# A minibinder against small ribosomal subunit protein bS6m

The target was small ribosomal subunit protein bS6m: MPRYELALILKAMQRPEAAAALRRTVETLLERGAVVRDLENLGERRLPYKVSKHNQRHTHGGYYLIDFHASPSVVKGVLNHLERDVDVIRPTMLKKDAEGSQGSQASQAQCCGPSPAQTNKRPST

The starting design was a 79-residue minibinder: NNLENPTRSQRRVIRIHRRIYRRLVRMSRSRRIRKLLRVMFLILIHMVAEMNEDELREMRRDLPRIYRDFRRMVREGNQ

The predicted pose of the binder on its target:
Amino acid sequence: MPRYELALILKAMQRPEAAAALRRTVETLLERGAVVRDLENLGERRLPYKVSKHNQRHTHGGYYLIDFHASPSVVKGVLNHLERDVDVIRPTMLKKDAEGSQGSQASQAQCCGPSPAQTNKRPST
Amino acid sequence: NNLENPTRSQRRVIRIHRRIYRRLVRMSRSRRIRKLLRVMFLILIHMVAEMNEDELREMRRDLPRIYRDFRRMVREGNQ
Repeated sequence: MPRYELALILKAMQRPEAAAALRRTVETLLERGAVVRDLENLGERRLPYKVSKHNQRHTHGGYYLIDFHASPSVVKGVLNHLERDVDVIRPTMLKKDAEGSQGSQASQAQCCGPSPAQTNKRPST
Repeated sequence: NNLENPTRSQRRVIRIHRRIYRRLVRMSRSRRIRKLLRVMFLILIHMVAEMNEDELREMRRDLPRIYRDFRRMVREGNQ
């Protein structure tokens, strides 16, 4: 299963309410078949820019990072759920396979071709 | 909300912020602060996808203040 990071910004609220919102998010992931690896509280910080969500204007939020494995369909469903959660200012999903391994086609029994050790500089910046 | 085909203005805003966030990440000695910076940059990308030209202009106007705030955060986290 692909690996993802969910970056959550929760509205500024007291710790019990924040914990409840995080619990709902993790439970939603688990119910949909995700494998949760880690949950990290990055702290309450000023938003880079003011965000209006759910008819409220937010200047601060709690930042959380959830590391998990799931299918793409699970990711889509979780994002839809979080968009309706009034305690969530912004859910942001990042796929963790950004190390340049780009074989988007799932060929059966893929054989790895030989990789010549060619160190040509490429204009990939 | 995806940046599948960003406008020139969106690309410029993202490029400027990416450069700043990379610089701040390299200055930080705290893994927690580096993760926070990466998350803030990802949030910015998704916000930019939803912005019109007036909002992008306002975002560029606020950039110096935002950079100073984040630089302070990094320095405090390095202590």

The site combined a strand surface with a neighbouring loop. On the target's strands, Ala7, Ile9, Leu42, Tyr63 and Leu65 formed a largely nonpolar patch, accompanied by the charges of Glu40, Arg45, Arg46 and Arg90, while its loop presented Pro48 and Tyr49. The binder laid its second helix across the strands and met the loop mainly with its second and third helices.

Structures and outcomes alike were computed, each effect coming from a comparison of predicted interfaces and not from measurement. Every candidate carried one replacement in the binder, made on the running best.

## 1. Ile43 to Leu

The Ile43 to Leu candidate was predicted to gain considerable affinity over the starting design. On the second helix, isoleucine had rested against target Ile9 and Tyr63. Leucine kept Ile9 and exchanged Tyr63 for target Pro48, Val51 and Arg90, while binder His46 gained a hydrogen bond to that arginine. Moving the branch point away from the backbone probably let the helix settle better between strands and loop. Leu43 was carried forward.

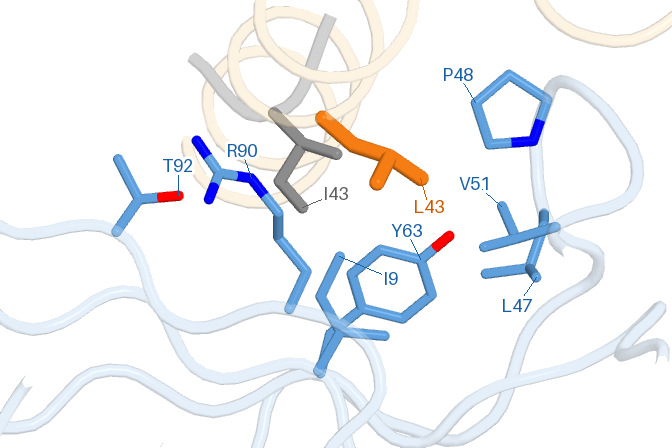
Ile43 (gray) to Leu (orange), with target residues in blue, including Ile9, Pro48, Val51, Tyr63 and Arg90. Each close-up shows one of several predicted models, with close polar atoms joined by dashes; the text follows the consensus of the predictions, so the two can differ.

## 2. Leu36 to Met

Leu36 to Met left the binder about as potent in predicted binding as the running best. Methionine preserved this second-helix position's contacts with target Arg45 and Tyr63 and added target Leu42 and Gly43. The wider reach brought no evident advantage, and leucine stayed.

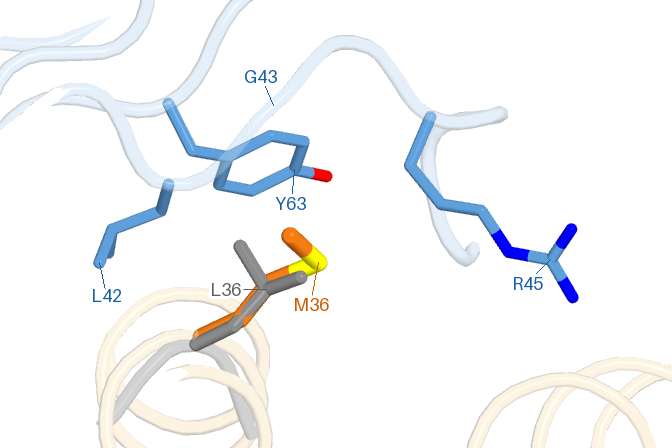
Leu36 to Met beside target Leu42, Gly43, Arg45 and Tyr63, with the old binder laid onto the new pose.

## 3. Leu36 to Ser

With Leu36 to Ser, the modelled binder held the target less firmly. Serine formed a hydrogen bond to target Arg45 but no longer reached Tyr63. The polar bond apparently could not repay the loss of nonpolar contact with the ring.

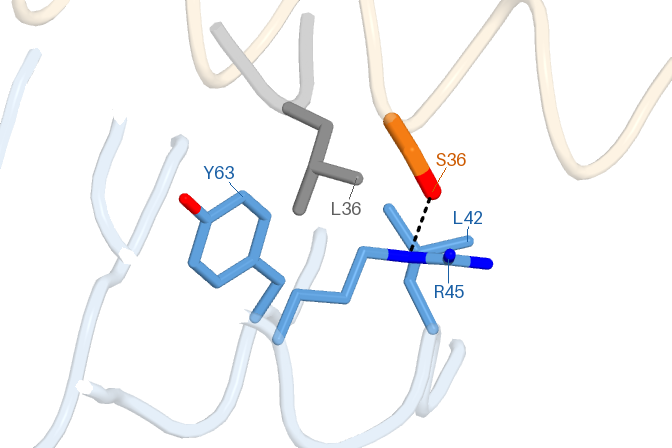
Leu36 to Ser, with target Leu42, Arg45 and Tyr63.

## 4. Leu36 to Gly

The computed effect of Leu36 to Gly was to weaken binding greatly. The binder could not be placed reliably, so its new contacts were unknown. Glycine offers no side chain to target Arg45 and Tyr63 and tends to destabilize helices, and either could have contributed.

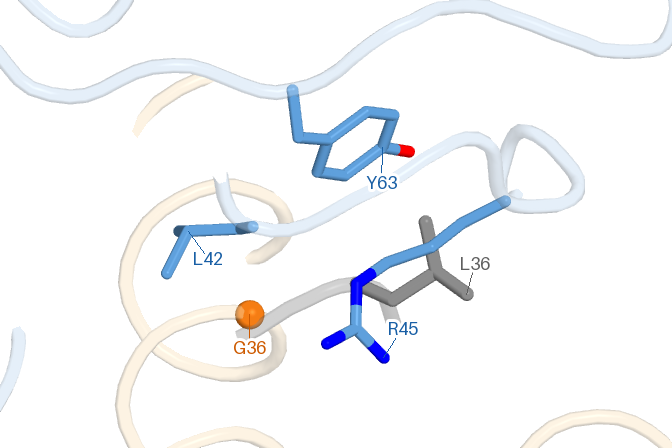
Leu36 to Gly, with target Leu42, Arg45 and Tyr63.

## 5. Met47 to Tyr

Predicted binding after Met47 to Tyr was worse than that of the running best. From the second helix, methionine had touched target Tyr49 and Val51, whereas tyrosine kept only Val51. The rigid ring seemed to fit less well, and a new salt bridge between binder Asp69 and target Arg46 did not compensate.

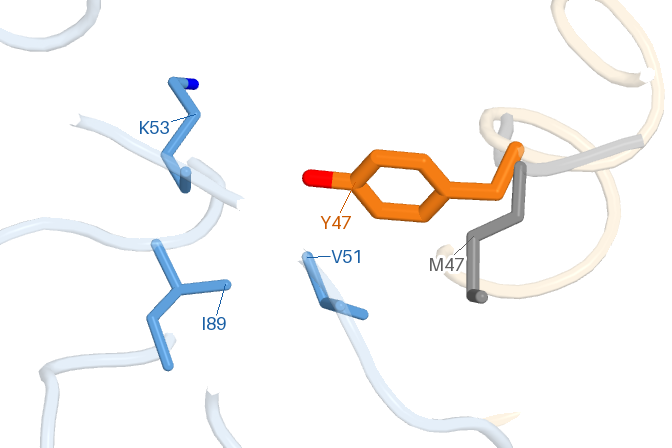
Met47 to Tyr near target Val51, Lys53 and Ile89, with the old binder laid onto the new pose.

## 6. Lys35 to His

In computed binding, the Lys35 to His candidate fell far short of the running best. Lysine, on the second helix, had formed a salt bridge with target Glu40 while lying against target Leu42 and Leu65. No dependable pose emerged for histidine, which is shorter and mostly uncharged and probably could not fill both roles.

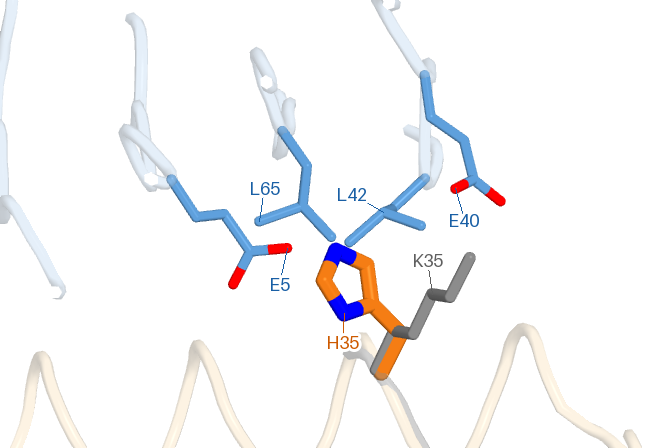
Lys35 to His, laid onto the earlier pose, with target Glu5, Glu40, Leu42 and Leu65.

## 7. Val39 to Asp

The Val39 to Asp candidate was predicted to lose much of its affinity. Valine had faced from the second helix into target Ala7, Ile9, Tyr63 and Leu65. With aspartate the arrangement of the complex was uncertain, plausibly because burying a charge in this nonpolar patch would be costly.

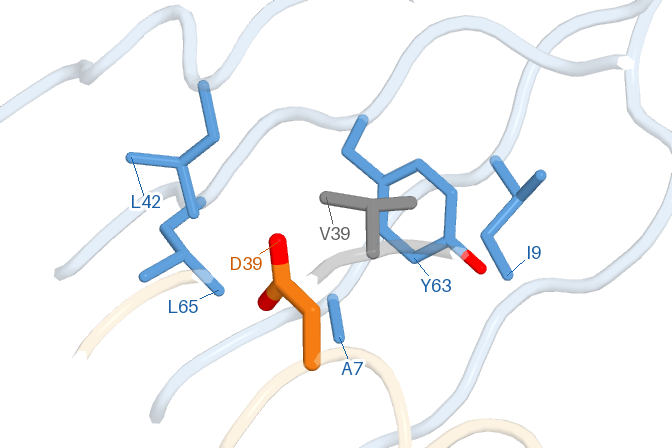
Val39 to Asp among target Ala7, Ile9, Leu42, Tyr63 and Leu65.

## 8. Leu44 to Gln

Leu44 to Gln rendered the binder less potent in modelled binding. This second-helix leucine had leaned on target Tyr49. Glutamine retained that contact, added a backbone hydrogen bond with it and reached target Pro48, so the contacts alone did not explain the loss.

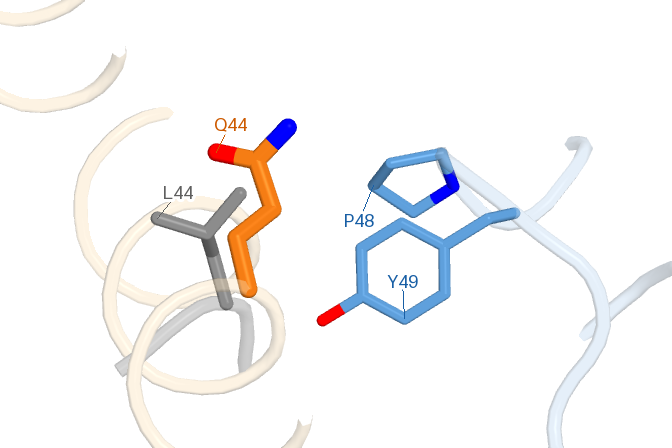
Leu44 to Gln, with target Pro48 and Tyr49.

## 9. Lys35 to Tyr

With Lys35 to Tyr, the binder was expected to hold the target far less firmly. As with histidine, no trustworthy pose was found. Tyrosine offers nonpolar surface but no positive charge for target Glu40, which suggested that lysine's charge, its flexibility or both mattered.

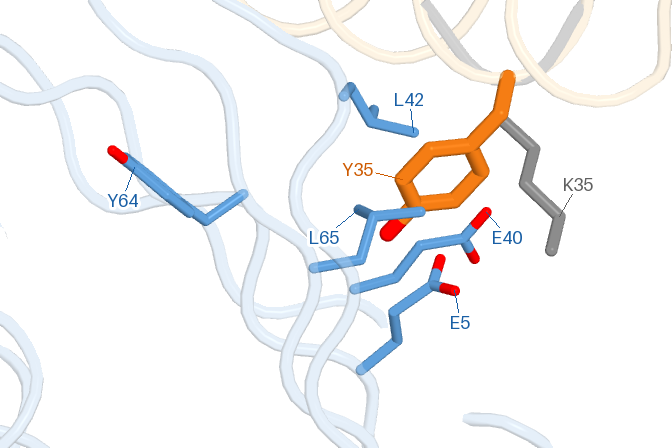
Lys35 to Tyr, laid onto the earlier pose, with target residues including Glu40, Leu42 and Leu65.

## 10. Met59 to Gln

What Met59 to Gln did to predicted binding was weaken it. Methionine, on the third helix, had lain against target Tyr49 and shared a backbone hydrogen bond with it. Glutamine kept the contact without the bond, and the repositioned binder also lost the hydrogen bond from its His46 to target Arg90.

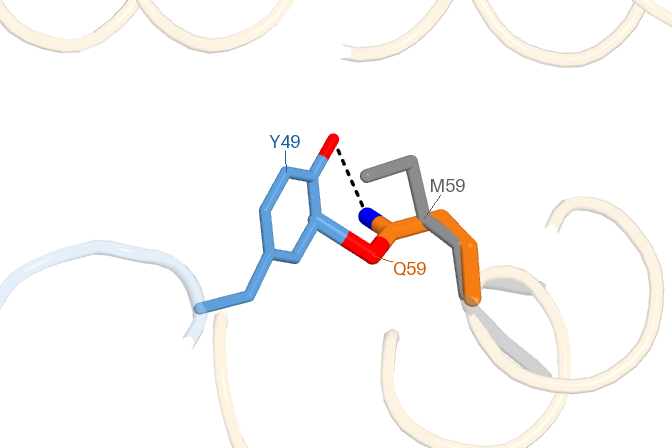
Met59 to Gln beside target Tyr49, with the old binder laid onto the new pose.

## 11. Met59 to Trp

Computed binding after Met59 to Trp was poorer than that of the running best. Tryptophan likewise touched target Tyr49 without the backbone hydrogen bond. Since both a polar and a bulky replacement fell short, methionine's slender, nonpolar chain appeared to suit this spot.

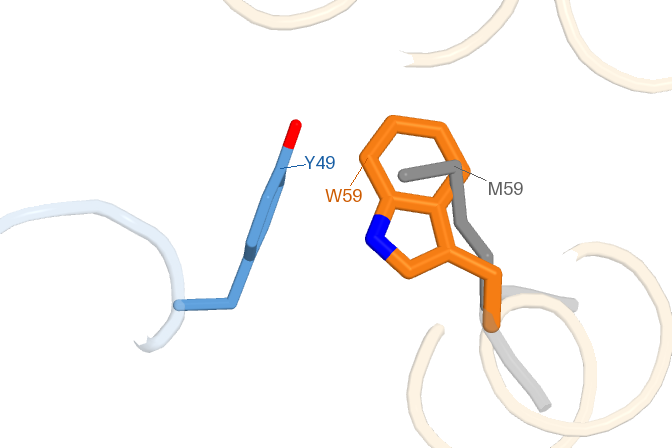
Met59 to Trp beside target Tyr49, with the old binder laid onto the new pose.

## 12. Phe70 to Asp

The Phe70 to Asp candidate roughly paralleled the running best in predicted binding. This third-helix position traded contact with target Pro48 for a salt bridge to target Arg46. Binder Met47 gained contact with Pro48 as binder Met40 and Ile66 lost it, and the hydrogen bond from His46 to target Arg90 disappeared. Gains and losses may have cancelled, and the replacement was not kept.

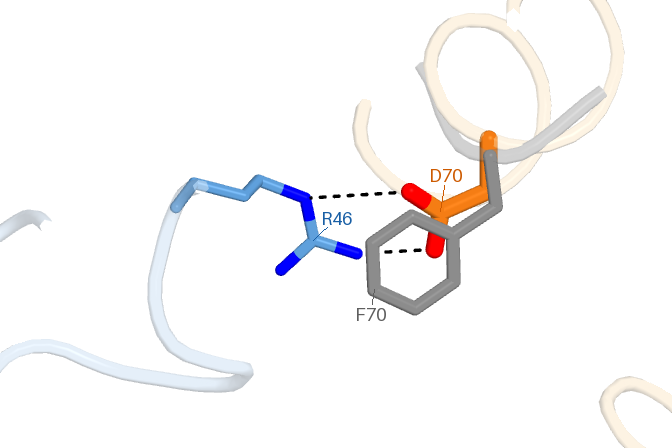
Phe70 to Asp near target Arg46, with the old binder laid onto the new pose.

## 13. Met40 to Tyr

The Met40 to Tyr candidate suffered a large loss of predicted affinity. Methionine had reached from the second helix to target Arg45, Pro48 and Tyr63, and tyrosine retained only the last two as the binder shifted. One lost contact hardly accounted for so large an effect, but the stiff ring may have fitted poorly between strand and loop.

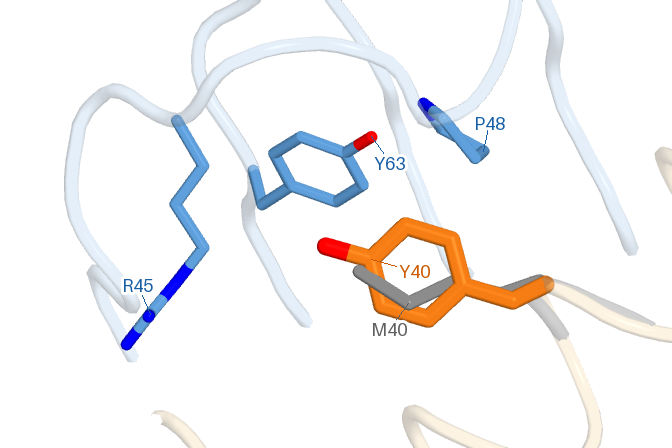
Met40 to Tyr among target Arg45, Pro48 and Tyr63, with the old binder laid onto the new pose.

## 14. Phe70 to Leu

Phe70 to Leu made the binder more potent in computed binding. The contacts did not explain why: leucine gave up phenylalanine's contact with target Pro48 and found no consistent partner, and binder Leu43 also lost Pro48. Together with the aspartate candidate, this suggested that the ring was dispensable. Leu70 joined Leu43 in the running best.

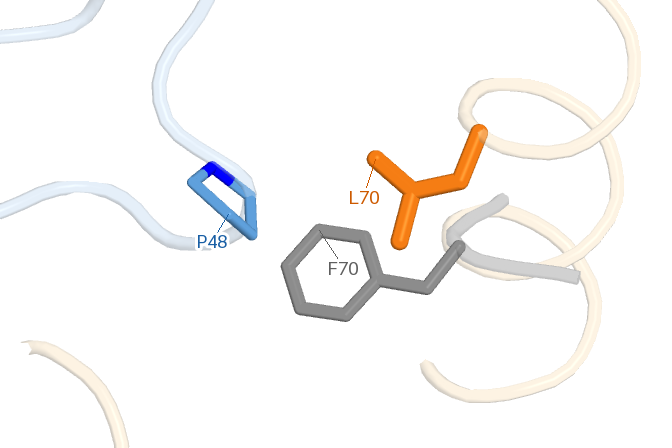
Phe70 to Leu, with target Pro48.

## 15. His46 to Arg

With His46 to Arg, the modelled binder gripped the target less firmly. Histidine, on the second helix, had rested against target Arg90, whereas arginine only grazed target Arg90 and Thr92. Repulsion between the two positive side chains was a likely cause.

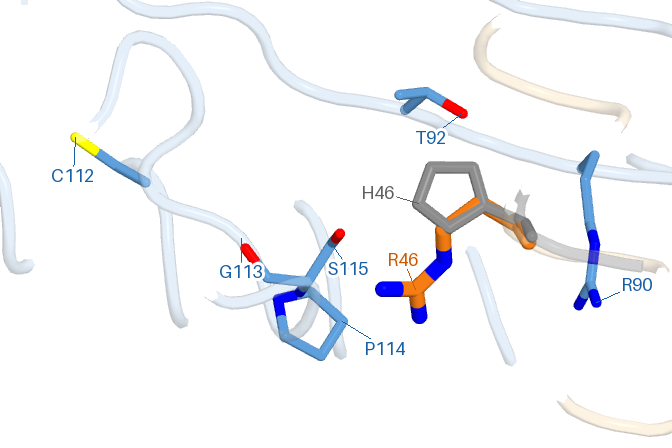
His46 to Arg, with target residues including Arg90 and Thr92.

## 16. Val39 to Met

The predicted effect of Val39 to Met was to strengthen binding. In the running best, valine touched target Ala7, Ile9 and Tyr63. Methionine gave up Ile9, kept the other two and reached target Leu8 and Leu65. A longer, uncharged chain probably filled the nonpolar patch more fully. Met39 was carried forward.

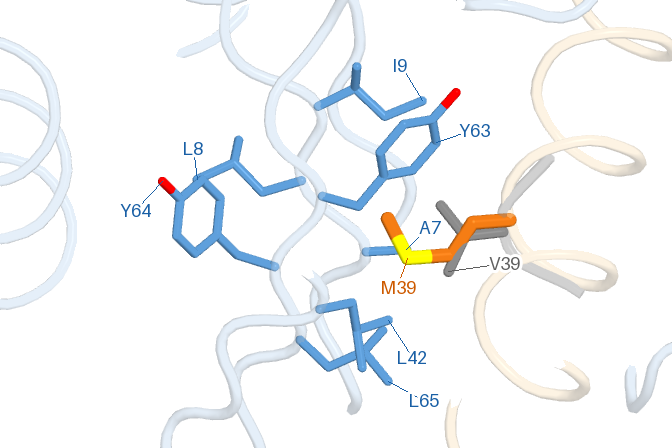
Val39 to Met, with target residues including Ala7, Leu8, Ile9, Tyr63 and Leu65.

## 17. Val48 to Ala

Modelled binding after Val48 to Ala was better than that of the running best. Neither residue at this second-helix position touched the target consistently, so the effect was presumably indirect. In the adjusted pose, binder Leu43 and Leu44 gained target Pro48 and binder Met51 met target Tyr49, while binder His17 and Leu44 parted from that tyrosine. Ala48 was kept.

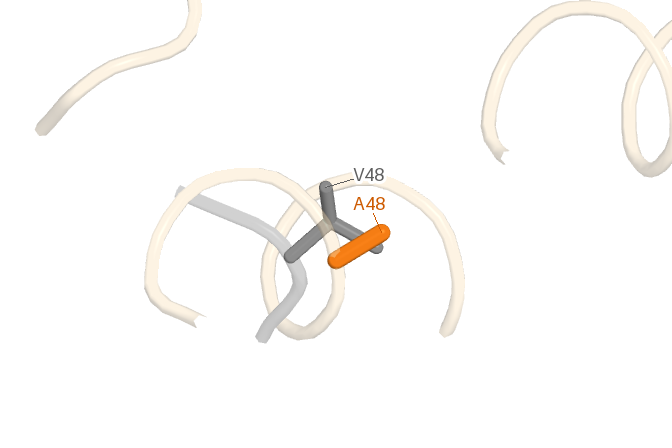
Val48 to Ala, with no target residue near enough to be drawn.

## 18. Leu42 to Ile

In predicted binding, the Leu42 to Ile candidate ran about level with the running best. Isoleucine maintained this second-helix position's contact with target Leu94 and added target Thr92. Either isomer seemed adequate, and leucine was retained.

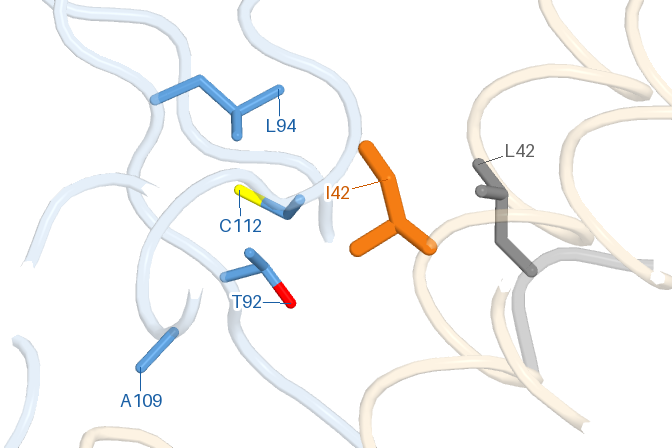
Binder Leu42 to Ile, with target Thr92, Leu94, Ala109 and Cys112.

## The resulting design and the target's preferences

The overall best combined Ile43 to Leu, Phe70 to Leu, Val39 to Met and Val48 to Ala: NNLENPTRSQRRVIRIHRRIYRRLVRMSRSRRIRKLLRMMFLLLIHMAAEMNEDELREMRRDLPRIYRDLRRMVREGNQ

It was predicted to bind far better than the starting design, and its interface was modelled with confidence.

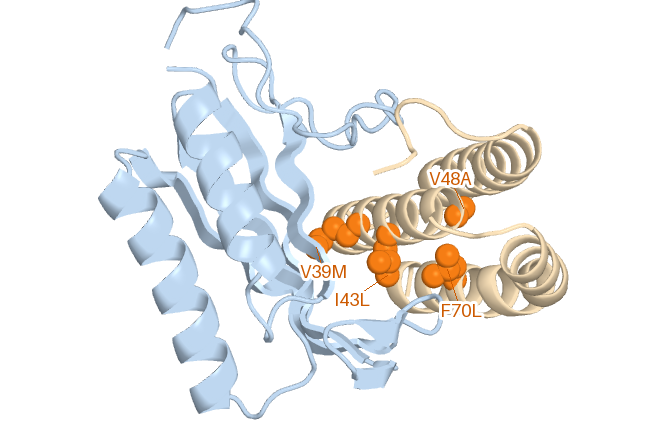
The final complex, with the target pale blue, the binder pale orange and side chains that differ from the start as orange spheres.

The predictions favored a nonpolar face on the binder's second helix: leucine or methionine at 36, methionine at 39 over the strands, leucine at 43 between strands and loop, and leucine or isoleucine at 42. Around target Pro48 and Tyr49, they preferred binder Leu44 and flexible methionines at 40, 47 and 59. Among polar contacts, they favored binder Lys35 opposite target Glu40 and binder His46 beside target Arg90. Away from steady contact, the smaller Ala48 and Leu70 served the binder better than their predecessors.

The predictions disfavored a negative charge at binder position 39, arginine at 46, very small residues at 36, glutamine at 44 or 59, and the aromatic rings tried at 35, 40, 47 and 59. Added contacts or hydrogen bonds did not by themselves mean stronger predicted binding.